The binder covers a mostly helical patch on its target, a DUF4325 domain-containing protein from Pseudomonadota. Acidic and basic side chains lie there alongside methionine and tryptophan, and the patch extends onto neighbouring strands, a loop and the start of the chain. The binder is a nanobody of 115 residues.

Target sequence: MSNKVICIAKNYSDTPAGRYYSDGSFSGERFREEFLYPALKDNEHVEINLDGTLGLGSSFLEEAFGGLIREKGMCLDDIKMKLEIISQRAVYKNRIWEYLEEAQLEKDR

Starting nanobody: QLQLVESGGGLVQAGGSMRLSCAASRNIADLLVGWHRQAPGKQRELVAKIYKDKIAYADSVKGRFTISRDNTKNTVYLQMNSLKVEDTAVYYCAAIDFAEDKYYWGQGTQVTVSS

Structure prediction before any mutation:
Amino acid sequence: MSNKVICIAKNYSDTPAGRYYSDGSFSGERFREEFLYPALKDNEHVEINLDGTLGLGSSFLEEAFGGLIREKGMCLDDIKMKLEIISQRAVYKNRIWEYLEEAQLEKDR
Amino acid sequence: QLQLVESGGGLVQAGGSMRLSCAASRNIADLLVGWHRQAPGKQRELVAKIYKDKIAYADSVKGRFTISRDNTKNTVYLQMNSLKVEDTAVYYCAAIDFAEDKYYWGQGTQVTVSS
Repeated sequence: MSNKVICIAKNYSDTPAGRYYSDGSFSGERFREEFLYPALKDNEHVEINLDGTLGLGSSFLEEAFGGLIREKGMCLDDIKMKLEIISQRAVYKNRIWEYLEEAQLEKDR
Repeated sequence: QLQLVESGGGLVQAGGSMRLSCAASRNIADLLVGWHRQAPGKQRELVAKIYKDKIAYADSVKGRFTISRDNTKNTVYLQMNSLKVEDTAVYYCAAIDFAEDKYYWGQGTQVTVSS
């Protein structure tokens, strides 16, 4: 089983922010396109560790994760099979799964 | 809550076969269920997982092990063929309930492969 671990704070930024590439160097769109989606495409298991960041905004999280479904065409069940979120703060983990579920509902409309 | 109970472990000769069972206390159709193993002095590793119609295996067991489930019996199986001494470990059943965002673990069952 191919595994990938990405620590946002170490491998990307400890202060990720913004939704799109135009919002800054460490946006949700950039994380999705350059780290998250390639990892999910190439591996059977992907762990995303959120610990060590100074905060995670809703625009960053929704674009990075909800965009997997909205922009990259993944389905929620495939993401559930592959993705594990590691966080000491349950609120971030819960929001990510809510954004994924909301994106799937919009896709099914 | 969910309880998971493994069974079917024991002693087997290399080249032999064994089937493990993981009995769940409630319906498992929407759960991700996995088999993990931990050999002495090693870290626990994921061996196989099943979620709806999706299945994945560790490279070390592909072609030898088969995960399956019977939703009417709330049970997940691990059929282990062509067993090697390296497969000796405690095998654990684990499940993820995405609706509750909770993980559940069984107590483990010992598998010992003798040469």

Residues are numbered sequentially along each chain, not by an antibody scheme. Every structure and every effect on binding here is a computational prediction, not a measurement.

At the start, the binder's CDR2 loop lies against target Asp77, Asp78, Lys80 and Met81 and reaches Met1, Glu44 and His45. CDR3 meets target Lys80, Lys93 and Trp97. Each round makes one replacement in the baseline, the best design so far.

## Round 1: position 98

Q: What is the predicted consequence for binding of changing phenylalanine 98 to aspartate?

A: Reduced binding, so the baseline stays. In CDR3, Phe98 rests against target Lys80 and Trp97, whereas the variant has no reliable pose. A short, charged side chain probably cannot replace the ring's nonpolar packing.

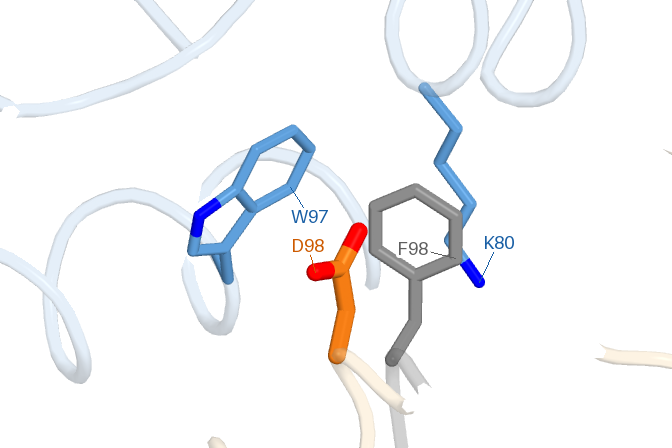
Phenylalanine 98 to aspartate, with the old side chain in gray, the new one in orange, and target Lys80 and Trp97 in blue. The close-ups each come from a single predicted structure, whose polar contacts are dashed; the description keeps to bonds found in a majority of the models.

## Round 2: position 52

Q: Does changing lysine 52 to asparagine reduce affinity?

A: Yes, predicted affinity falls sharply, and lysine stays. This CDR2 residue lies against target Asp77 and forms a salt bridge with it. With asparagine the binder cannot be placed confidently, perhaps because both charge and reach are lost.

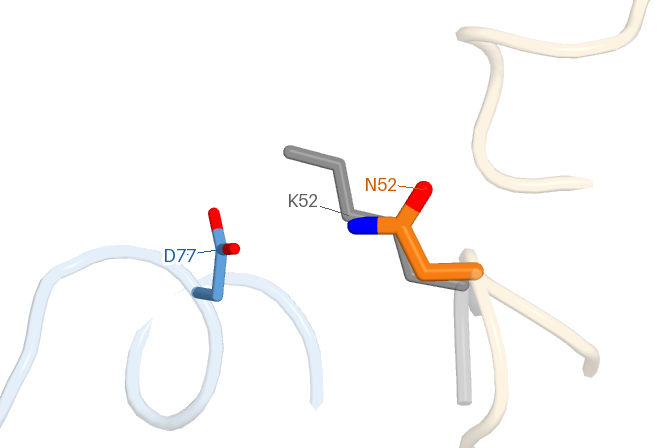
Lysine 52 to asparagine, beside target Asp77.

## Round 3: position 56

Q: Does changing alanine 56 to histidine leave binding unchanged?

A: No, modelled binding drops steeply, and the replacement is set aside. Ala56 in CDR2 only grazes target Met1, Glu44 and Met81. The variant finds no convincing pose, which suggests too little room for a ring.

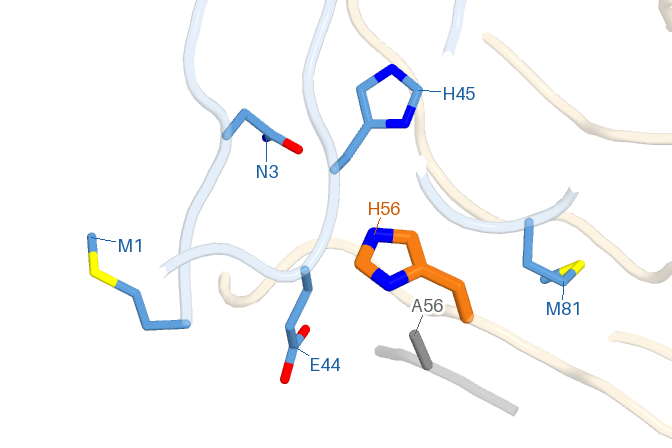
Alanine 56 to histidine, among target Met1, Asn3, Glu44, His45 and Met81.

## Round 4: position 52

Q: Could you say whether lysine 52 to tyrosine is a favourable change?

A: No, it is predicted to be strongly unfavourable, and the baseline stands. Tyrosine is large but uncharged, so it cannot reproduce the salt bridge to target Asp77. That may explain the result, though the variant's placement is uncertain.

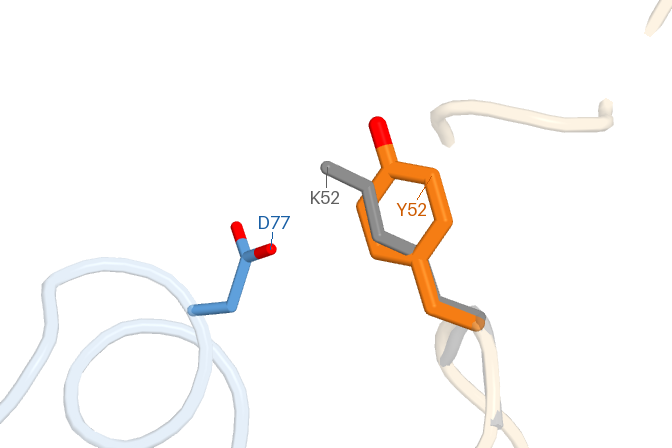
Lysine 52 to tyrosine near target Asp77, with the variant laid onto the baseline's pose.

## Round 5: position 101

Q: Would changing aspartate 101 to asparagine hurt the binder's grip?

A: No, it is expected to improve it, and this variant becomes the baseline. Asp101 in CDR3 leans on target Lys93, while Asn101 hydrogen-bonds to target Asn94 and Trp97. An amide can donate hydrogen bonds as well as accept them, which may suit these neighbours better than a carboxylate.

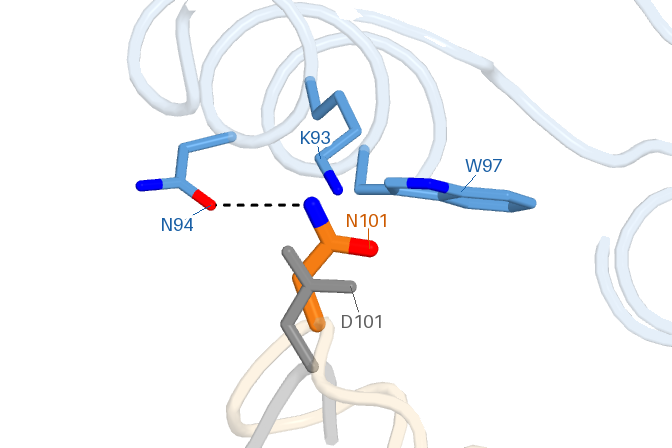
Aspartate 101 to asparagine, with target Lys93, Asn94 and Trp97.

## Round 6: position 52

Q: With Asn101 in place, would the lysine 52 to asparagine variant beat the baseline?

A: Probably not; its computed binding falls short, so lysine remains. This time there is a pose to inspect: the salt bridge is gone, and Asn52 only brushes target Asp77. Binder Leu46 gains contact with target His45, apparently too little to compensate.

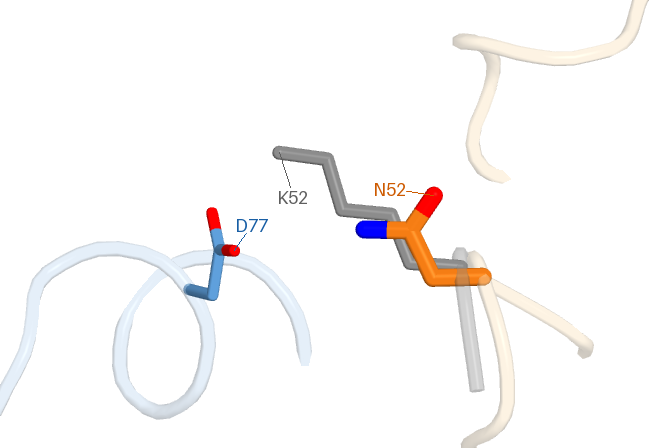
Lysine 52 to asparagine, next to target Asp77.

## Round 7: position 51

Q: How would you summarise the effect of changing tyrosine 51 to alanine?

A: Greatly reduced binding is predicted, and tyrosine is kept. In the baseline, this CDR2 residue hydrogen-bonds to target Asp77 and nestles against Asp77, Lys80 and Met81. Alanine lacks both ring and hydroxyl, a likely reason that no dependable pose emerges.

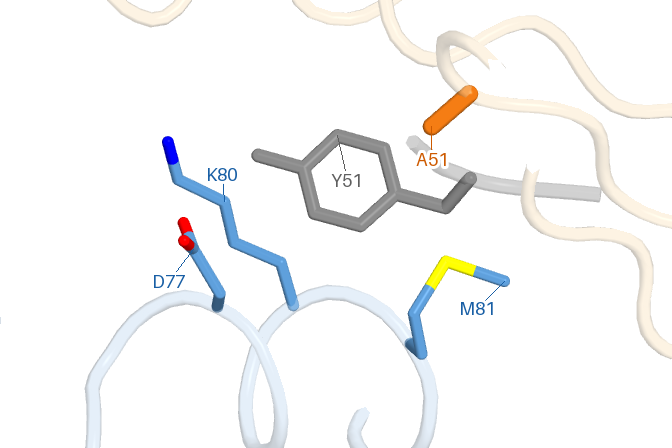
Tyrosine 51 to alanine, with target Asp77, Lys80 and Met81.

## Round 8: position 52

Q: Does changing lysine 52 to glutamate lower affinity?

A: Yes, computed affinity decreases a great deal, so the baseline holds. The replacement puts a negative charge where lysine pairs with target Asp77. Repulsion is plausible, although the modelled complex is too uncertain to show it.

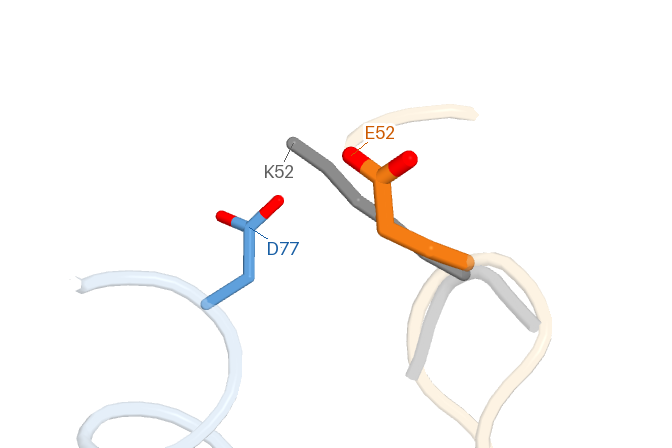
Lysine 52 to glutamate, beside target Asp77.

## Round 9: position 52

Q: Is binding the same after changing lysine 52 to histidine?

A: No, predicted binding goes down, and lysine stays. His52 hydrogen-bonds to target Asp77 in place of the salt bridge, while binder Tyr51 loses its own hydrogen bond to that aspartate. A mostly neutral ring seems an incomplete substitute for a positive charge.

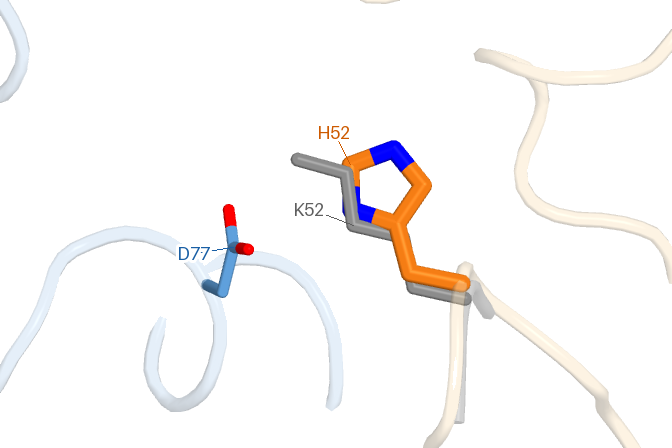
Lysine 52 to histidine, beside target Asp77.

## Round 10: position 56

Q: Is alanine 56 to isoleucine a favourable change for binding?

A: No, it is computed to be very unfavourable, and alanine remains. Its light contact with target Met1, Glu44 and Met81 gives way to a complex with no trustworthy arrangement. Since polar histidine and nonpolar isoleucine both fare badly, size is the likelier problem.

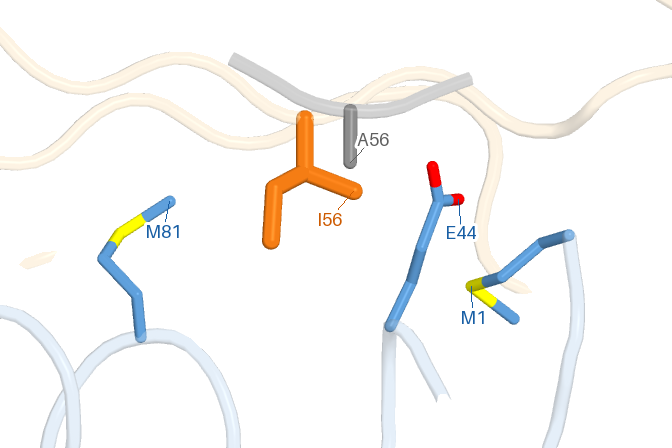
Alanine 56 to isoleucine, among target Met1, Glu44 and Met81.

## Round 11: position 54

Q: Would changing lysine 54 to methionine weaken the binder's hold?

A: No, the modelled hold improves, and Met54 joins Asn101 in the baseline. Lys54 in CDR2 lies along target Asp77, Asp78 and Met81, forming a salt bridge with Asp78. Methionine gives up the bridge but still meets Asp77 and Met81, so flexible, nonpolar packing may matter more here than charge.

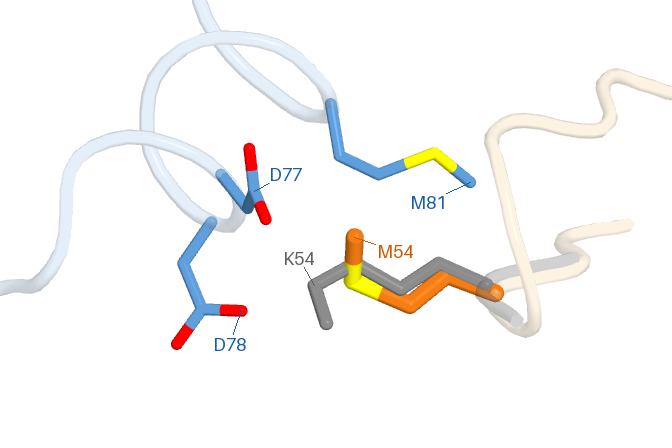
Lysine 54 to methionine, with target Asp77, Asp78 and Met81.

## Round 12: position 54

Q: If the methionine 54 to histidine variant were built, would it outdo the baseline?

A: Probably not; it is predicted to fall far short, so methionine stays. His54 keeps contact with target Met81 but loses Asp77, and binder Tyr51 comes away from Met81. The rigid ring may fit poorly where a flexible chain can settle.

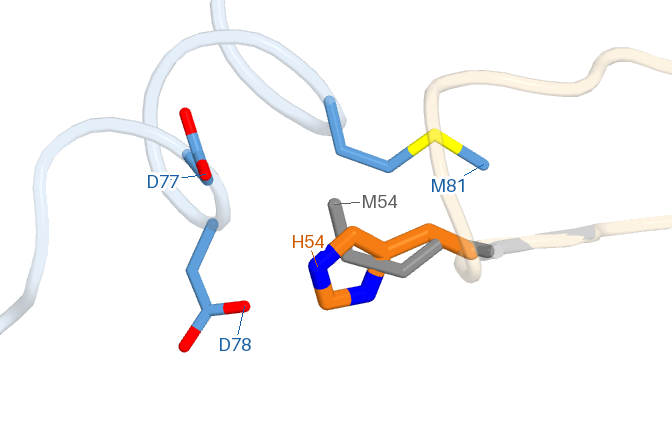
Methionine 54 to histidine, with target Asp77, Asp78 and Met81.

## Round 13: position 52

Q: What does changing lysine 52 to glutamine do to binding?

A: It reduces predicted binding and is not carried forward. Gln52 scarcely reaches target Asp77, and the salt bridge disappears. Even an amide longer than asparagine seems unable to stand in for the charge.

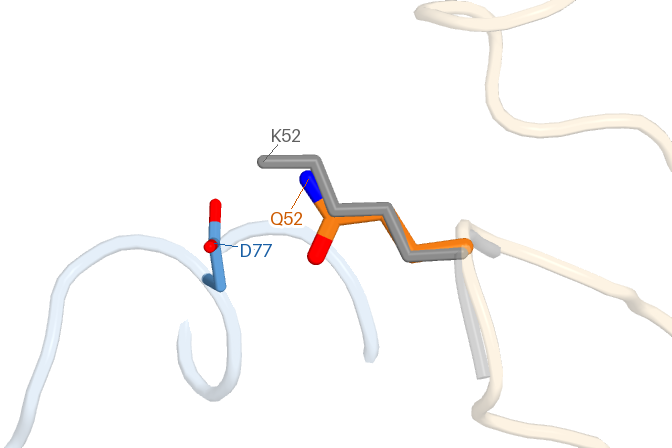
Lysine 52 to glutamine, beside target Asp77.

## Round 14: position 103

Q: Does changing tyrosine 103 to lysine reduce affinity?

A: No, predicted affinity increases greatly, and Lys103 enters the baseline. Tyr103 in CDR3 simply rests against target Glu84, whereas lysine forms a salt bridge with it. A complementary charge probably suits this acidic strand residue better than an aromatic ring.

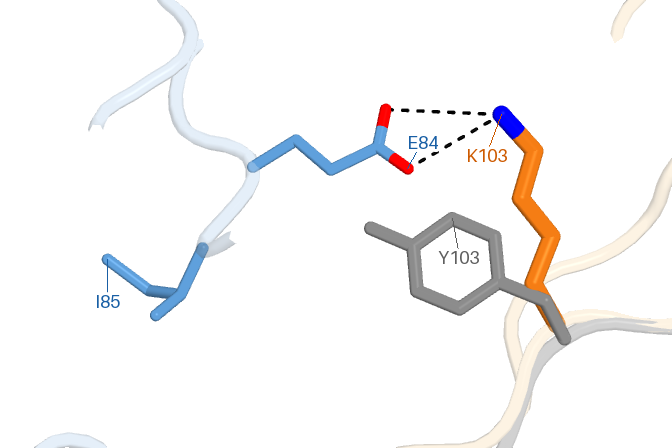
Tyrosine 103 to lysine, with target Glu84 and Ile85.

## Round 15: position 51

Q: Does changing tyrosine 51 to isoleucine leave binding as it is?

A: No, computed binding goes down sharply, and tyrosine is retained. Isoleucine still touches target Lys80 and Met81 but loses the packing and hydrogen bond with Asp77. Elsewhere, binder Leu46 parts from target His45, and target Met1 loses both its contact with binder Ala56 and its backbone hydrogen bond with binder Tyr57. Tyr51 may therefore help seat the wider interface.

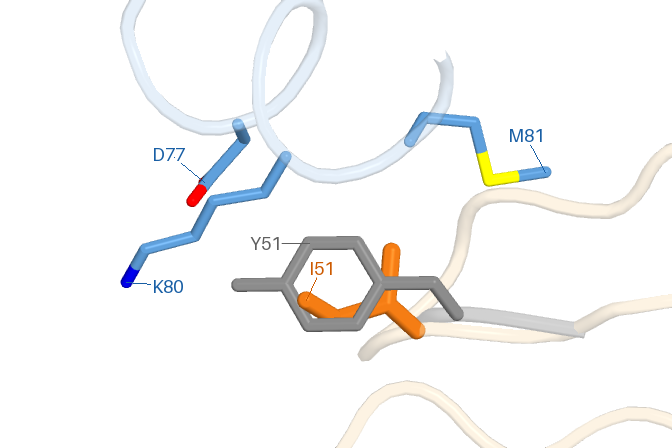
Tyrosine 51 to isoleucine, with target Asp77, Lys80 and Met81.

## Round 16: position 29

Q: Would you call alanine 29 to glutamate a favourable change?

A: It is predicted to be roughly neutral, so the baseline is unchanged. Neither side chain at this CDR1 position makes lasting contact with the target, which probably explains the lack of effect.

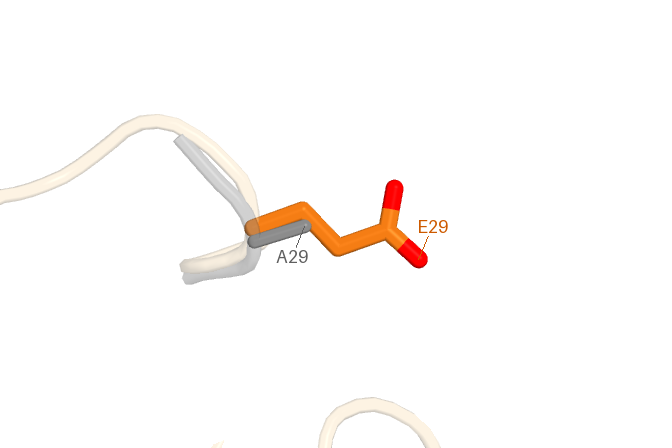
Alanine 29 to glutamate, with no target residue close enough to draw.

## The resulting design

The best design overall carries aspartate 101 to asparagine, lysine 54 to methionine and tyrosine 103 to lysine. It is predicted to bind far better than the start, and its interface is modelled with confidence.

Final nanobody: QLQLVESGGGLVQAGGSMRLSCAASRNIADLLVGWHRQAPGKQRELVAKIYKDMIAYADSVKGRFTISRDNTKNTVYLQMNSLKVEDTAVYYCAAIDFAENKKYWGQGTQVTVSS

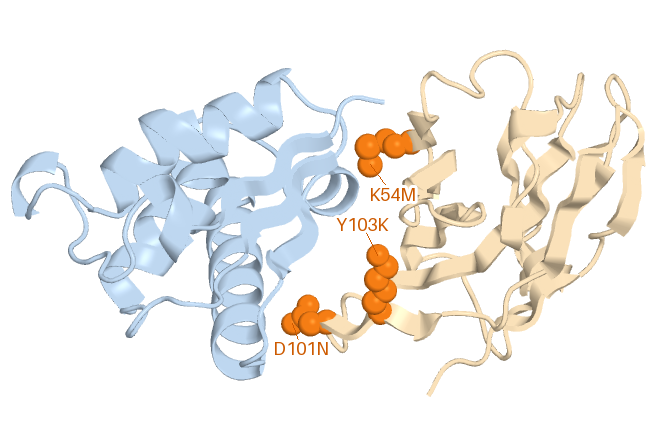
The whole final complex, with the target in pale blue, the binder in pale orange and the side chains that differ from the start as orange spheres.

## What this target wants

The predictions favour a CDR2 fitted closely around target Asp77 and Met81. On the binder, that means tyrosine at 51 for packing and a hydrogen bond, lysine at 52 for a salt bridge, flexible, nonpolar methionine at 54, and small alanine at 56. In CDR3 they favour phenylalanine at 98 against target Lys80 and Trp97, a neutral amide at 101 beside target Lys93, Asn94 and Trp97, and a positive charge at 103 facing target Glu84.

Other binder residues contribute contacts, but their preferences are untested. Leu32 rests on target Met81, and Leu46 on target Met1 and His45. Lys49 hydrogen-bonds to target His45 and the backbone of Glu44 and Met81, while Tyr57 and Asp59 hydrogen-bond to the backbone of target Met1.

The predictions argue against bulk at binder position 56, histidine at 54, aspartate at 98, smaller nonpolar residues at 51, and removing or reversing the charge at 52. They also suggest judging each salt bridge in its own setting, since lysine is favoured at 52 and 103 while methionine does better at 54.